The binder covers a mostly helical stretch of a FLYWCH-type domain-containing protein from Rotaria socialis. Along this surface, nonpolar and aromatic side chains alternate with threonines, an asparagine and several glutamates. The target sequence shown may be a single domain of the protein.

Target: MAAAGASSEDETQSKSPTISFINSQKGKQLLIANEYTFKLNKATTTTKYWKCVVNSCSAKIHTDVNGHLALNIQENVKCNPLECATTYMNVGETYRELKDYTTALTYYQKGLKIREEKLAKNHPDLAVIYHNMSKLYFSTQKYSMAMKYVQQTVEIGQEKLSSTHPHLVEYRETFEKIRKKQ

Starting design, a 66-residue minibinder with three helices: METRKERVRRHIRRILRSYFGKGNRKGIMRLYREWLREASDPNTTVREIYATFARILFKILRLLSQ

Backbone model:
Amino acid sequence: MAAAGASSEDETQSKSPTISFINSQKGKQLLIANEYTFKLNKATTTTKYWKCVVNSCSAKIHTDVNGHLALNIQENVKCNPLECATTYMNVGETYRELKDYTTALTYYQKGLKIREEKLAKNHPDLAVIYHNMSKLYFSTQKYSMAMKYVQQTVEIGQEKLSSTHPHLVEYRETFEKIRKKQ
Amino acid sequence: METRKERVRRHIRRILRSYFGKGNRKGIMRLYREWLREASDPNTTVREIYATFARILFKILRLLSQ
């Protein structure tokens, strides 16, 4: 009996997600990849298109009709975490206004971790969260940490924003306030 | 001349409206209306407006994680 050469390519393709299938409570097939759940969005005679069940997640998976991943997939399996990062920052801002600085720092750090992992080092959205963290550290009298973050804030703002941009004006005002305390 | 409470309401409304285009629109609309009803009470303090906003944001996180 001739054996098909299913060889050792699996180690060279470690970027492909492990997928499995389960049935929903209504009997519909769901695809599980990287601990995310996908529902069937549409199907052709050759391809099934799966969409993340979380409406705010834009992740998509393409499989053949037998459930095998299609080669040359252009879409990531992973949900886009940047939407969560923005919400974490908004939670942080809210708790800072409520003067719960411990809780605020926790959520700022969650948002910062995601943004640093996903964004370029000079991205304007990093300046926004660095600025919020600098204000938090200033409010808790940790002026060395406040200065560290506001310097990053101003550096990005001066590179990416016009000199009259309201955000850059605010960033520079925060820098001066912290500088006077050092 | 806009009061601090009015500025805070406008700020939070803008943030909540930014979620409308990110999927789960019906759930987000319901949460926005819930916040608006509570935040529009003339007897509400700025602190209470923010406290309600925090509760709404955690519900949004839950929707984003579903």

The structures and all effects on binding described here come from computational prediction, and none is measured.

In the starting model, the binder's third helix lies along the target. Its Arg47 and Tyr50 meet target Leu98 at one end, Phe53, Ala54, Leu57 and Phe58 cover the middle around target Val91, Thr94 and Tyr95, and Leu61 and Leu64 reach target Cys84, Thr87 and Tyr88. The first helix adds hydrogen bonds from His11 and Tyr19. Each variant is built on the incumbent, the best design so far, and compared with it.

Y19L is predicted to be severely damaging. In the incumbent, Tyr19 on the binder's first helix rests against target Thr87 and forms hydrogen bonds with Thr87 and Asn90. The leucine variant has no reliably modelled binding mode. Leucine keeps some hydrophobic bulk but is shorter and has no hydroxyl, so the likely cause is the loss of a side chain that can both reach and bond to this polar patch.

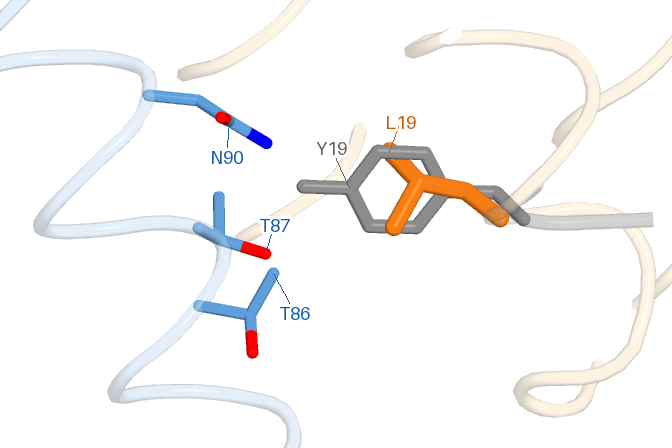
Y19L on the earlier design's pose near target Thr86, Thr87 and Asn90, with the old side chain gray, the new one orange and the target's residues blue. The close-ups each come from a single predicted structure, whose polar contacts are dashed; the text counts only contacts that most of the models share.

The triple replacement I15Q/F53H/Q66N is computed to be strongly unfavorable, and the binder can no longer be placed with confidence. Of the original binder residues, Phe53 packs against target Thr94, Ile15 brushes target Asn90 and Glu93, and the terminal Gln66 grazes target Val53. Two hydrophobic side chains become polar at once, which could weaken both the interface and the packing between the binder's helices. The effect cannot be assigned to any one replacement.

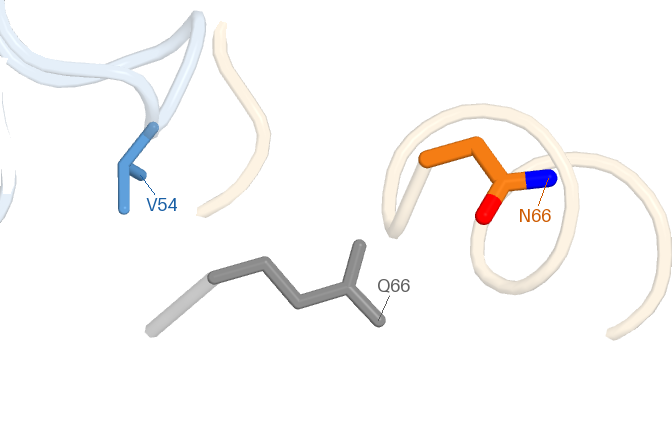
The Q66N replacement on the earlier design's pose, beside target Val54.

For L63E, the prediction is heavily damaging. Leu63, on the binder's third helix, has no consistent contact with the target, yet the glutamate variant yields no dependable pose. The contacts do not explain this. One possibility is that the leucine supports the binder's own fold, where a charged group would be a poor substitute.

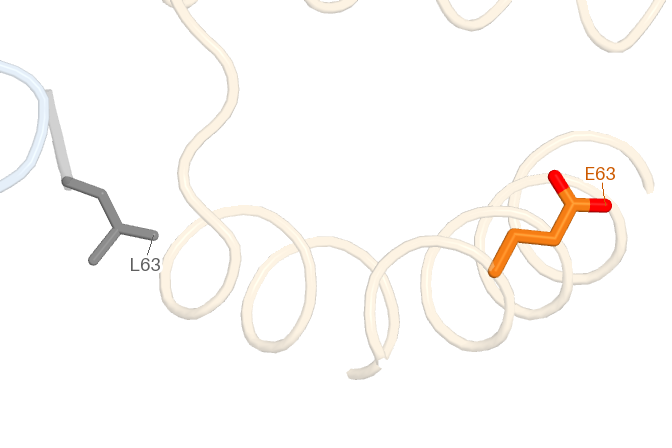
L63E on the earlier design's pose, with no target residue near enough to draw.

N24M/R47E/Y50F is computed to be very unfavorable, leaving the arrangement of the complex uncertain. In the incumbent, the binder's Arg47 lies against target Leu98 and hydrogen-bonds to its backbone, while Tyr50 spreads over target Thr94, Glu97 and Leu98. Binder loop residue Asn24 only skims target Asn55. Glutamate cannot donate a hydrogen bond as arginine does, and it would bring negative charge toward target Glu97. That makes R47E a plausible cause, although the other two replacements may contribute.

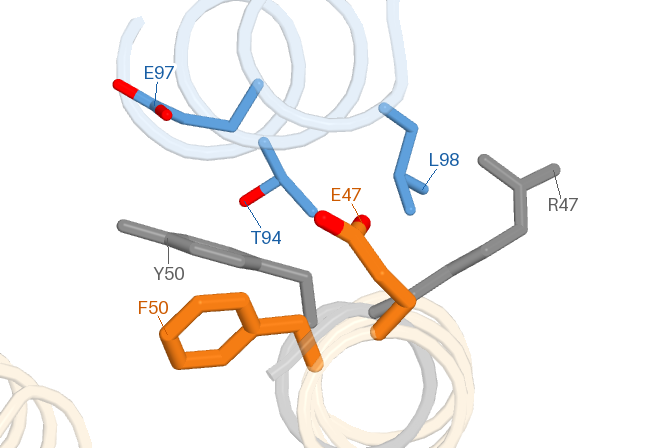
R47E and Y50F on the earlier design's pose, with target Thr94, Glu97 and Leu98.

Combining K22Y/I60G/S65V is predicted to be highly damaging, and no trustworthy pose emerges. Beforehand, Lys22 in the binder's first loop lies against target Glu83, Ile60 lightly touches target Thr87, and Ser65 has no regular partner on the target. Glycine removes a hydrophobic side chain and tends to destabilize a helix, so I60G may disturb the helix that carries most of the interface. Its effect is not separated from those of the bulkier residues at 22 and 65.

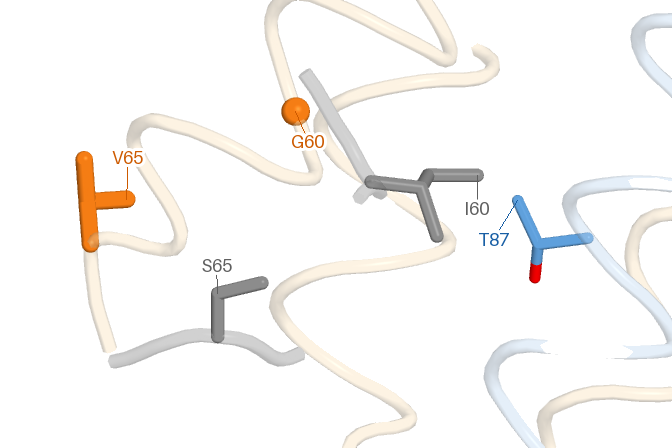
S65V and I60G on the earlier design's pose, near target Thr87.

Q66E is predicted to be tolerated, with no clear gain or loss. The binder's C-terminal residue trades a glancing contact with target Val53 for an equally faint one with target Ser58, and the pose shifts. Such a loosely engaged chain end appears able to take a negative charge. The starting design remains the incumbent.

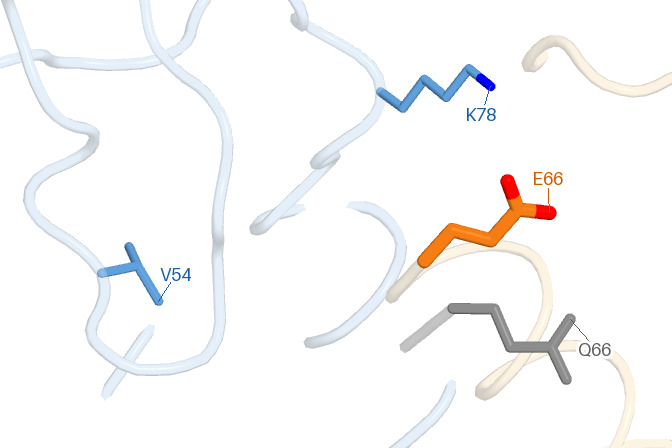
Q66E with target Val54 and Lys78.

K22S is computed to be favorable. The binder's Lys22 packs against target Glu83, whereas the much shorter serine only just reaches it, and the binder settles in a shifted position. Giving up a lysine beside a glutamate might look costly, but the modelled contact is one of packing, with no salt bridge. A small polar residue may let the loop sit more comfortably against the target. This variant becomes the incumbent, and Ser22 is carried forward.

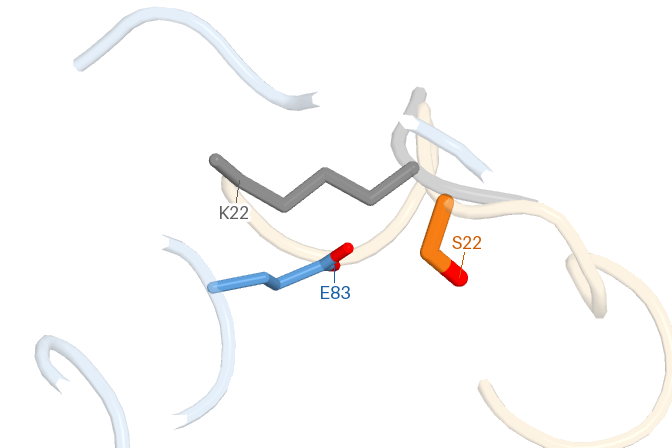
K22S beside target Glu83, with the old binder superposed on the new pose.

R4E/A39S/A51E comes out as tolerated in the prediction, about level with the incumbent. Binder position 4 loses its faint contact with target Glu97, and position 39, on the second helix, stays clear of the target. Where the binder's Ala51 only grazes target Leu98, Glu51 packs against it in a shifted pose, presumably through the nonpolar part of its side chain. The added contact brings no net benefit in this combination, and the variant is set aside.

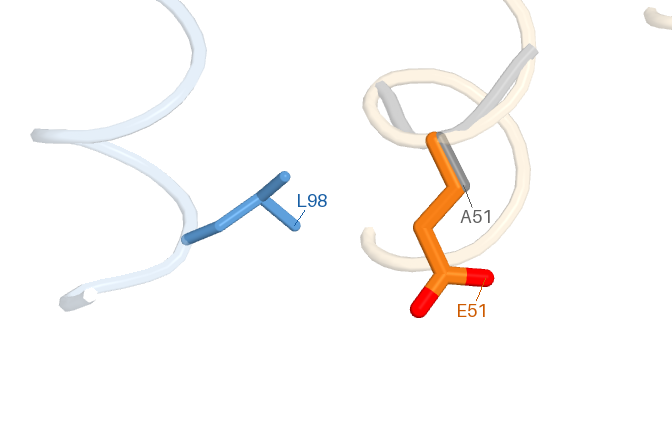
A51E beside target Leu98, with the old binder superposed on the new pose.

With A51S/F58Y/Q66E, the computed result is sharply unfavorable, and the binding mode becomes unresolved. The incumbent's Phe58 sits in a hydrophobic patch formed by target Val91, Tyr95 and Tyr107. Its Ala51 is marginally in touch with target Leu98, as is Gln66 with target Asn76 and Lys78. Since Q66E alone is neutral in the starting design, suspicion falls on the other two replacements, especially the hydroxyl that F58Y brings into a nonpolar contact. This variant does not settle the matter.

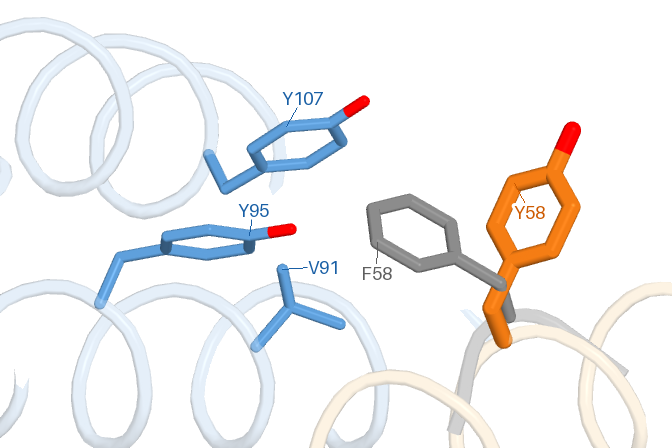
F58Y on the earlier design's pose, among target Val91, Tyr95 and Tyr107.

T52I is predicted to be tolerated and leaves the design about where it was. Although position 52 belongs to the binder's third helix, neither threonine nor isoleucine there keeps a contact with the target. The pose moves, but the added hydrophobic surface finds no partner across the interface. The incumbent stays.

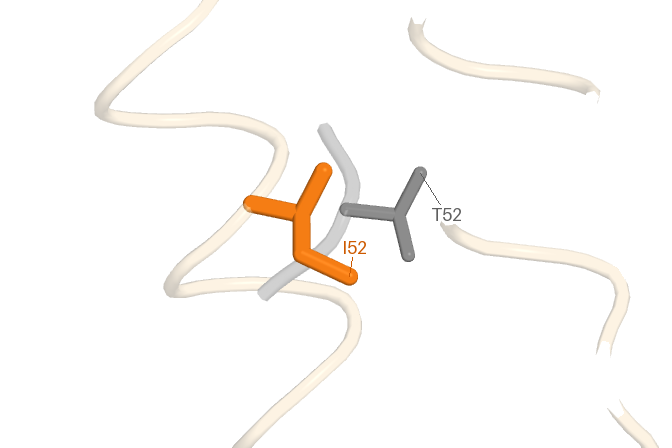
T52I, with no target residue within drawing distance.

The replacement Y19N is predicted to be badly damaging. The binder's Tyr19 packs on target Thr87 and hydrogen-bonds to it and to Asn90, while Asn19 retains only a slight touch on Thr87. Asparagine can form hydrogen bonds, but it is apparently too short to make these. Taken with Y19L, this suggests that neither hydrophobicity nor polarity is sufficient, and that the site suits tyrosine's long ring with a hydroxyl at its tip.

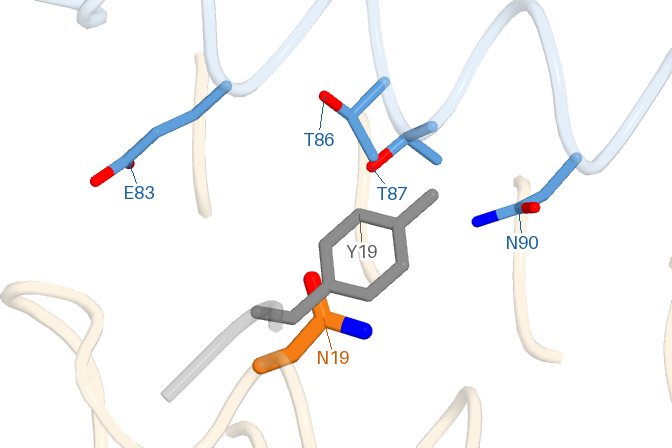
Y19N with target Glu83, Thr86, Thr87 and Asn90.

On its own, A39S is computed to be neutral. This position on the binder's second helix has no lasting target contact with either side chain, although the pose shifts. The result agrees with the earlier combination containing A39S, and the replacement is not kept.

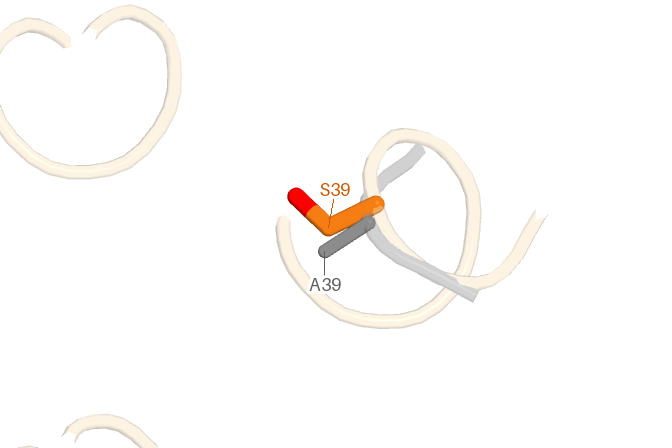
A39S with the old binder superposed on the new pose and no target residue close enough to show.

G23P is predicted to be tolerated, without a clear advantage. Neither glycine nor proline at this binder loop position, next to Ser22, engages the target consistently. Proline greatly restricts the backbone, so the loop evidently can do without glycine's flexibility. The K22S design remains the incumbent.

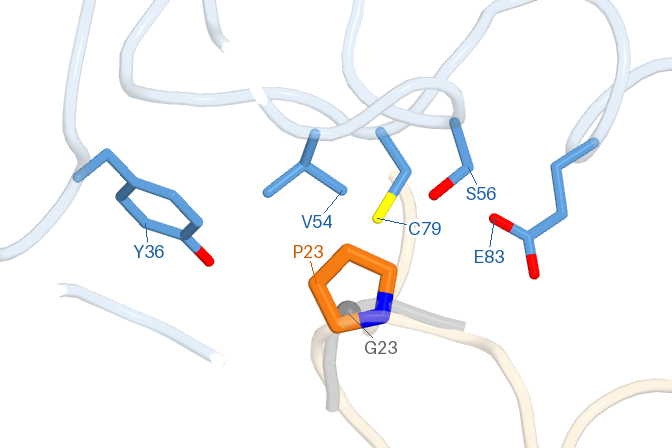
G23P near target Tyr36, Val54, Ser56, Cys79 and Glu83, with the old binder superposed on the new pose.

S65D is computed to be markedly unfavorable. Near the end of the binder's third helix, Ser65 lightly touches target Lys78 and Cys84, whereas Asp65 brushes target Asn55 and Ser56. Such faint contacts do not account for so large a loss. Aspartate is a poor helix former and is costly to shield from water, and either property could matter this close to the target.

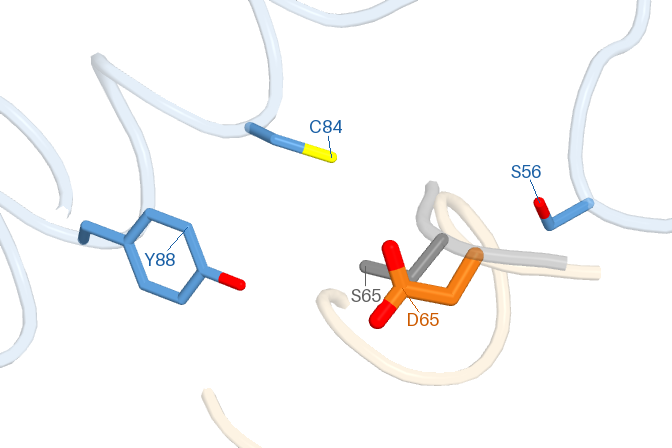
S65D near target Ser56, Cys84 and Tyr88, with the old binder superposed on the new pose.

Together, R4E/G23P/F58L are predicted to be advantageous. The binder's Leu58 keeps the packing that Phe58 has with target Val91 and Tyr107 but gives up Tyr95. In the shifted pose, binder Pro23 now packs against target Tyr36, which the glycine does not. Position 4 loses its light contact with target Glu97, and the hydrogen bond from binder His11 to target Glu93 also disappears.

G23P is neutral alone and R4E is part of an earlier neutral combination, so it is tempting to think that the smaller leucine lets the binder reseat and brings the proline against the aromatic ring. F58L is not tested alone, however, and the gain belongs to the set. All three replacements pass into the new incumbent.

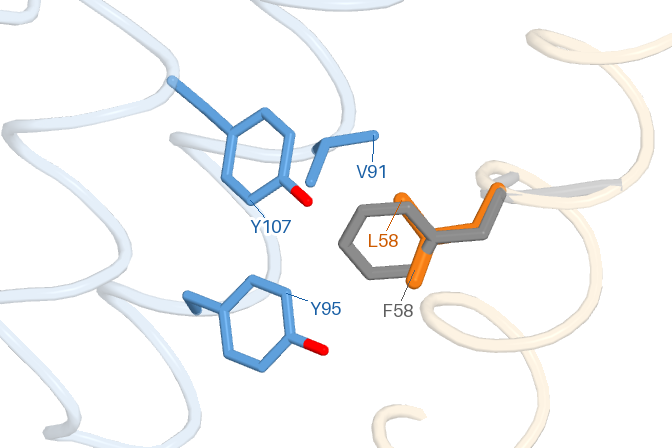
F58L among target Val91, Tyr95 and Tyr107, with the old binder superposed on the new pose.

Y32S is computed to be favorable. Position 32 lies on the binder's second helix, and neither the tyrosine nor the serine has a stable contact with the target, so the contacts offer no explanation. Removing a large ring might alter how the binder's helices fit together. This variant takes over as the incumbent.

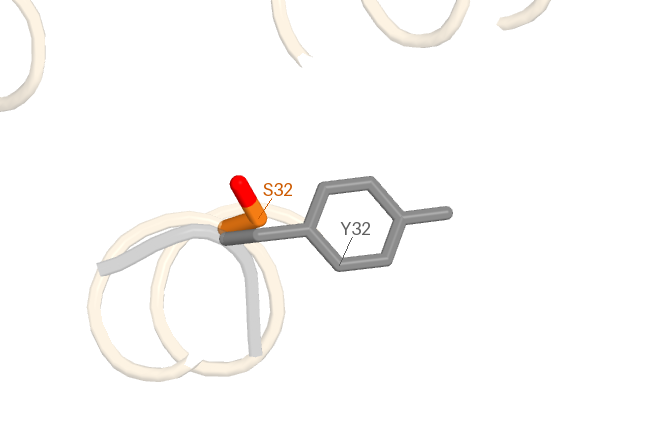
Y32S with the old binder superposed on the new pose and no target residue in drawing range.

F53L/L58Q/L61I is predicted to be strongly damaging. The binder's Leu53 still packs on target Thr94, as the phenylalanine does. Gln58 exchanges the leucine's packing on target Val91 and Tyr107 for hydrogen bonds to Tyr95 and Tyr107. Ile61 holds on to target Thr87 and Tyr88 but loses Cys84, and a salt bridge appears between binder Arg7 and target Glu97. The new polar interactions seem not to repay the lost hydrophobic packing, though the loss cannot be divided among the three replacements. The incumbent is unchanged.

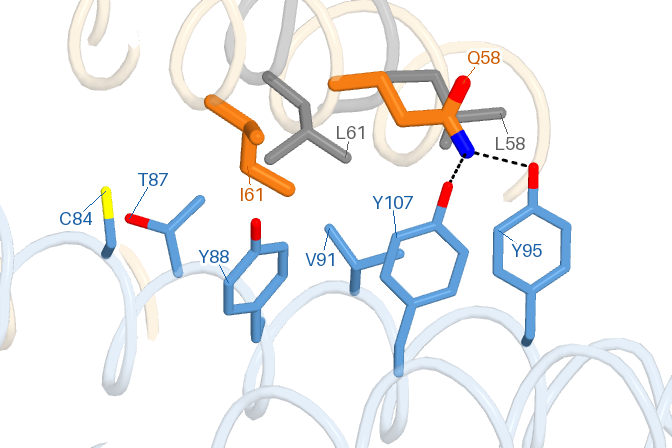
L61I and L58Q with target Cys84, Thr87, Tyr88, Val91, Tyr95 and Tyr107.

L58Y is computed to be unfavorable. The binder's Leu58 packs against target Val91 and Tyr107, but Tyr58 makes no persistent target contact, and the pose shifts. Phenylalanine occupies this site in the earlier incumbents, so an aromatic ring as such is unlikely to be the obstacle. The hydroxyl's polarity and added length are more likely causes, in keeping with the poor predictions for the combinations containing F58Y and L58Q. Leu58 is retained.

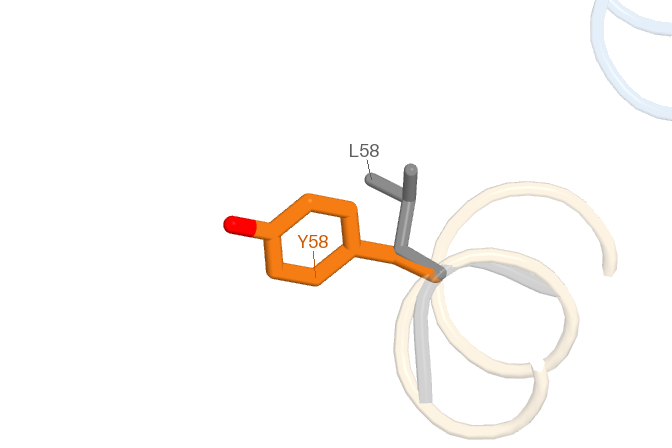
L58Y with the old binder superposed on the new pose and no target residue near enough to appear.

The best design overall carries R4E/K22S/G23P/Y32S/F58L. Its interface is modelled with confidence, and its predicted binding is far better than that of the start.

Final design: METEKERVRRHIRRILRSYFGSPNRKGIMRLSREWLREASDPNTTVREIYATFARILLKILRLLSQ

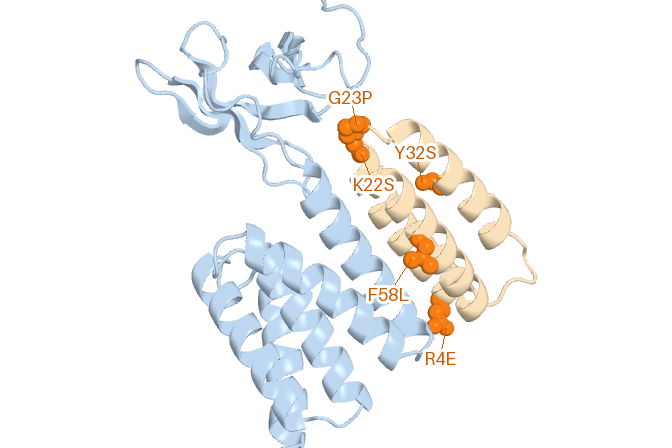
The whole final complex, with the target pale blue, the binder pale orange and the side chains that differ from the start as orange spheres.

The predictions favor a binder that lays a largely hydrophobic helix face along this target. Binder Leu57 and Leu58 cover target Val91, with Leu58 also reaching Tyr107, while Phe53 and Ala54 meet target Thr94 and Tyr95. At one end, binder Leu61 and Leu64 pack around target Cys84, Leu61 extends to Thr87 and Tyr88, and the backbone of Leu64 bonds to target Asn80. At the other, binder Tyr50 and Arg47 cover target Leu98, with the arginine bonding to its backbone. Several of these positions are changed only in combination or not at all, so their individual needs are less certain.

The clearest preferences are for tyrosine at binder position 19, where it bonds to target Thr87 and Asn90, and for a nonpolar side chain at 58, leucine in the best design. In the binder's loop, the predictions favor a small polar serine at 22, which in the final model hydrogen-bonds to target Glu83. They accommodate proline at 23 against target Glu35 and Tyr36, and prefer serine to tyrosine at 32, away from the interface. Binder positions 39, 52 and 66 accept their tested replacements without benefit. The changes to avoid, by these predictions, are shortening Tyr19, placing a polar group at 58, introducing glutamate at 63 or aspartate at 65, and trading hydrophobic packing in the middle of the interface for extra hydrogen bonds.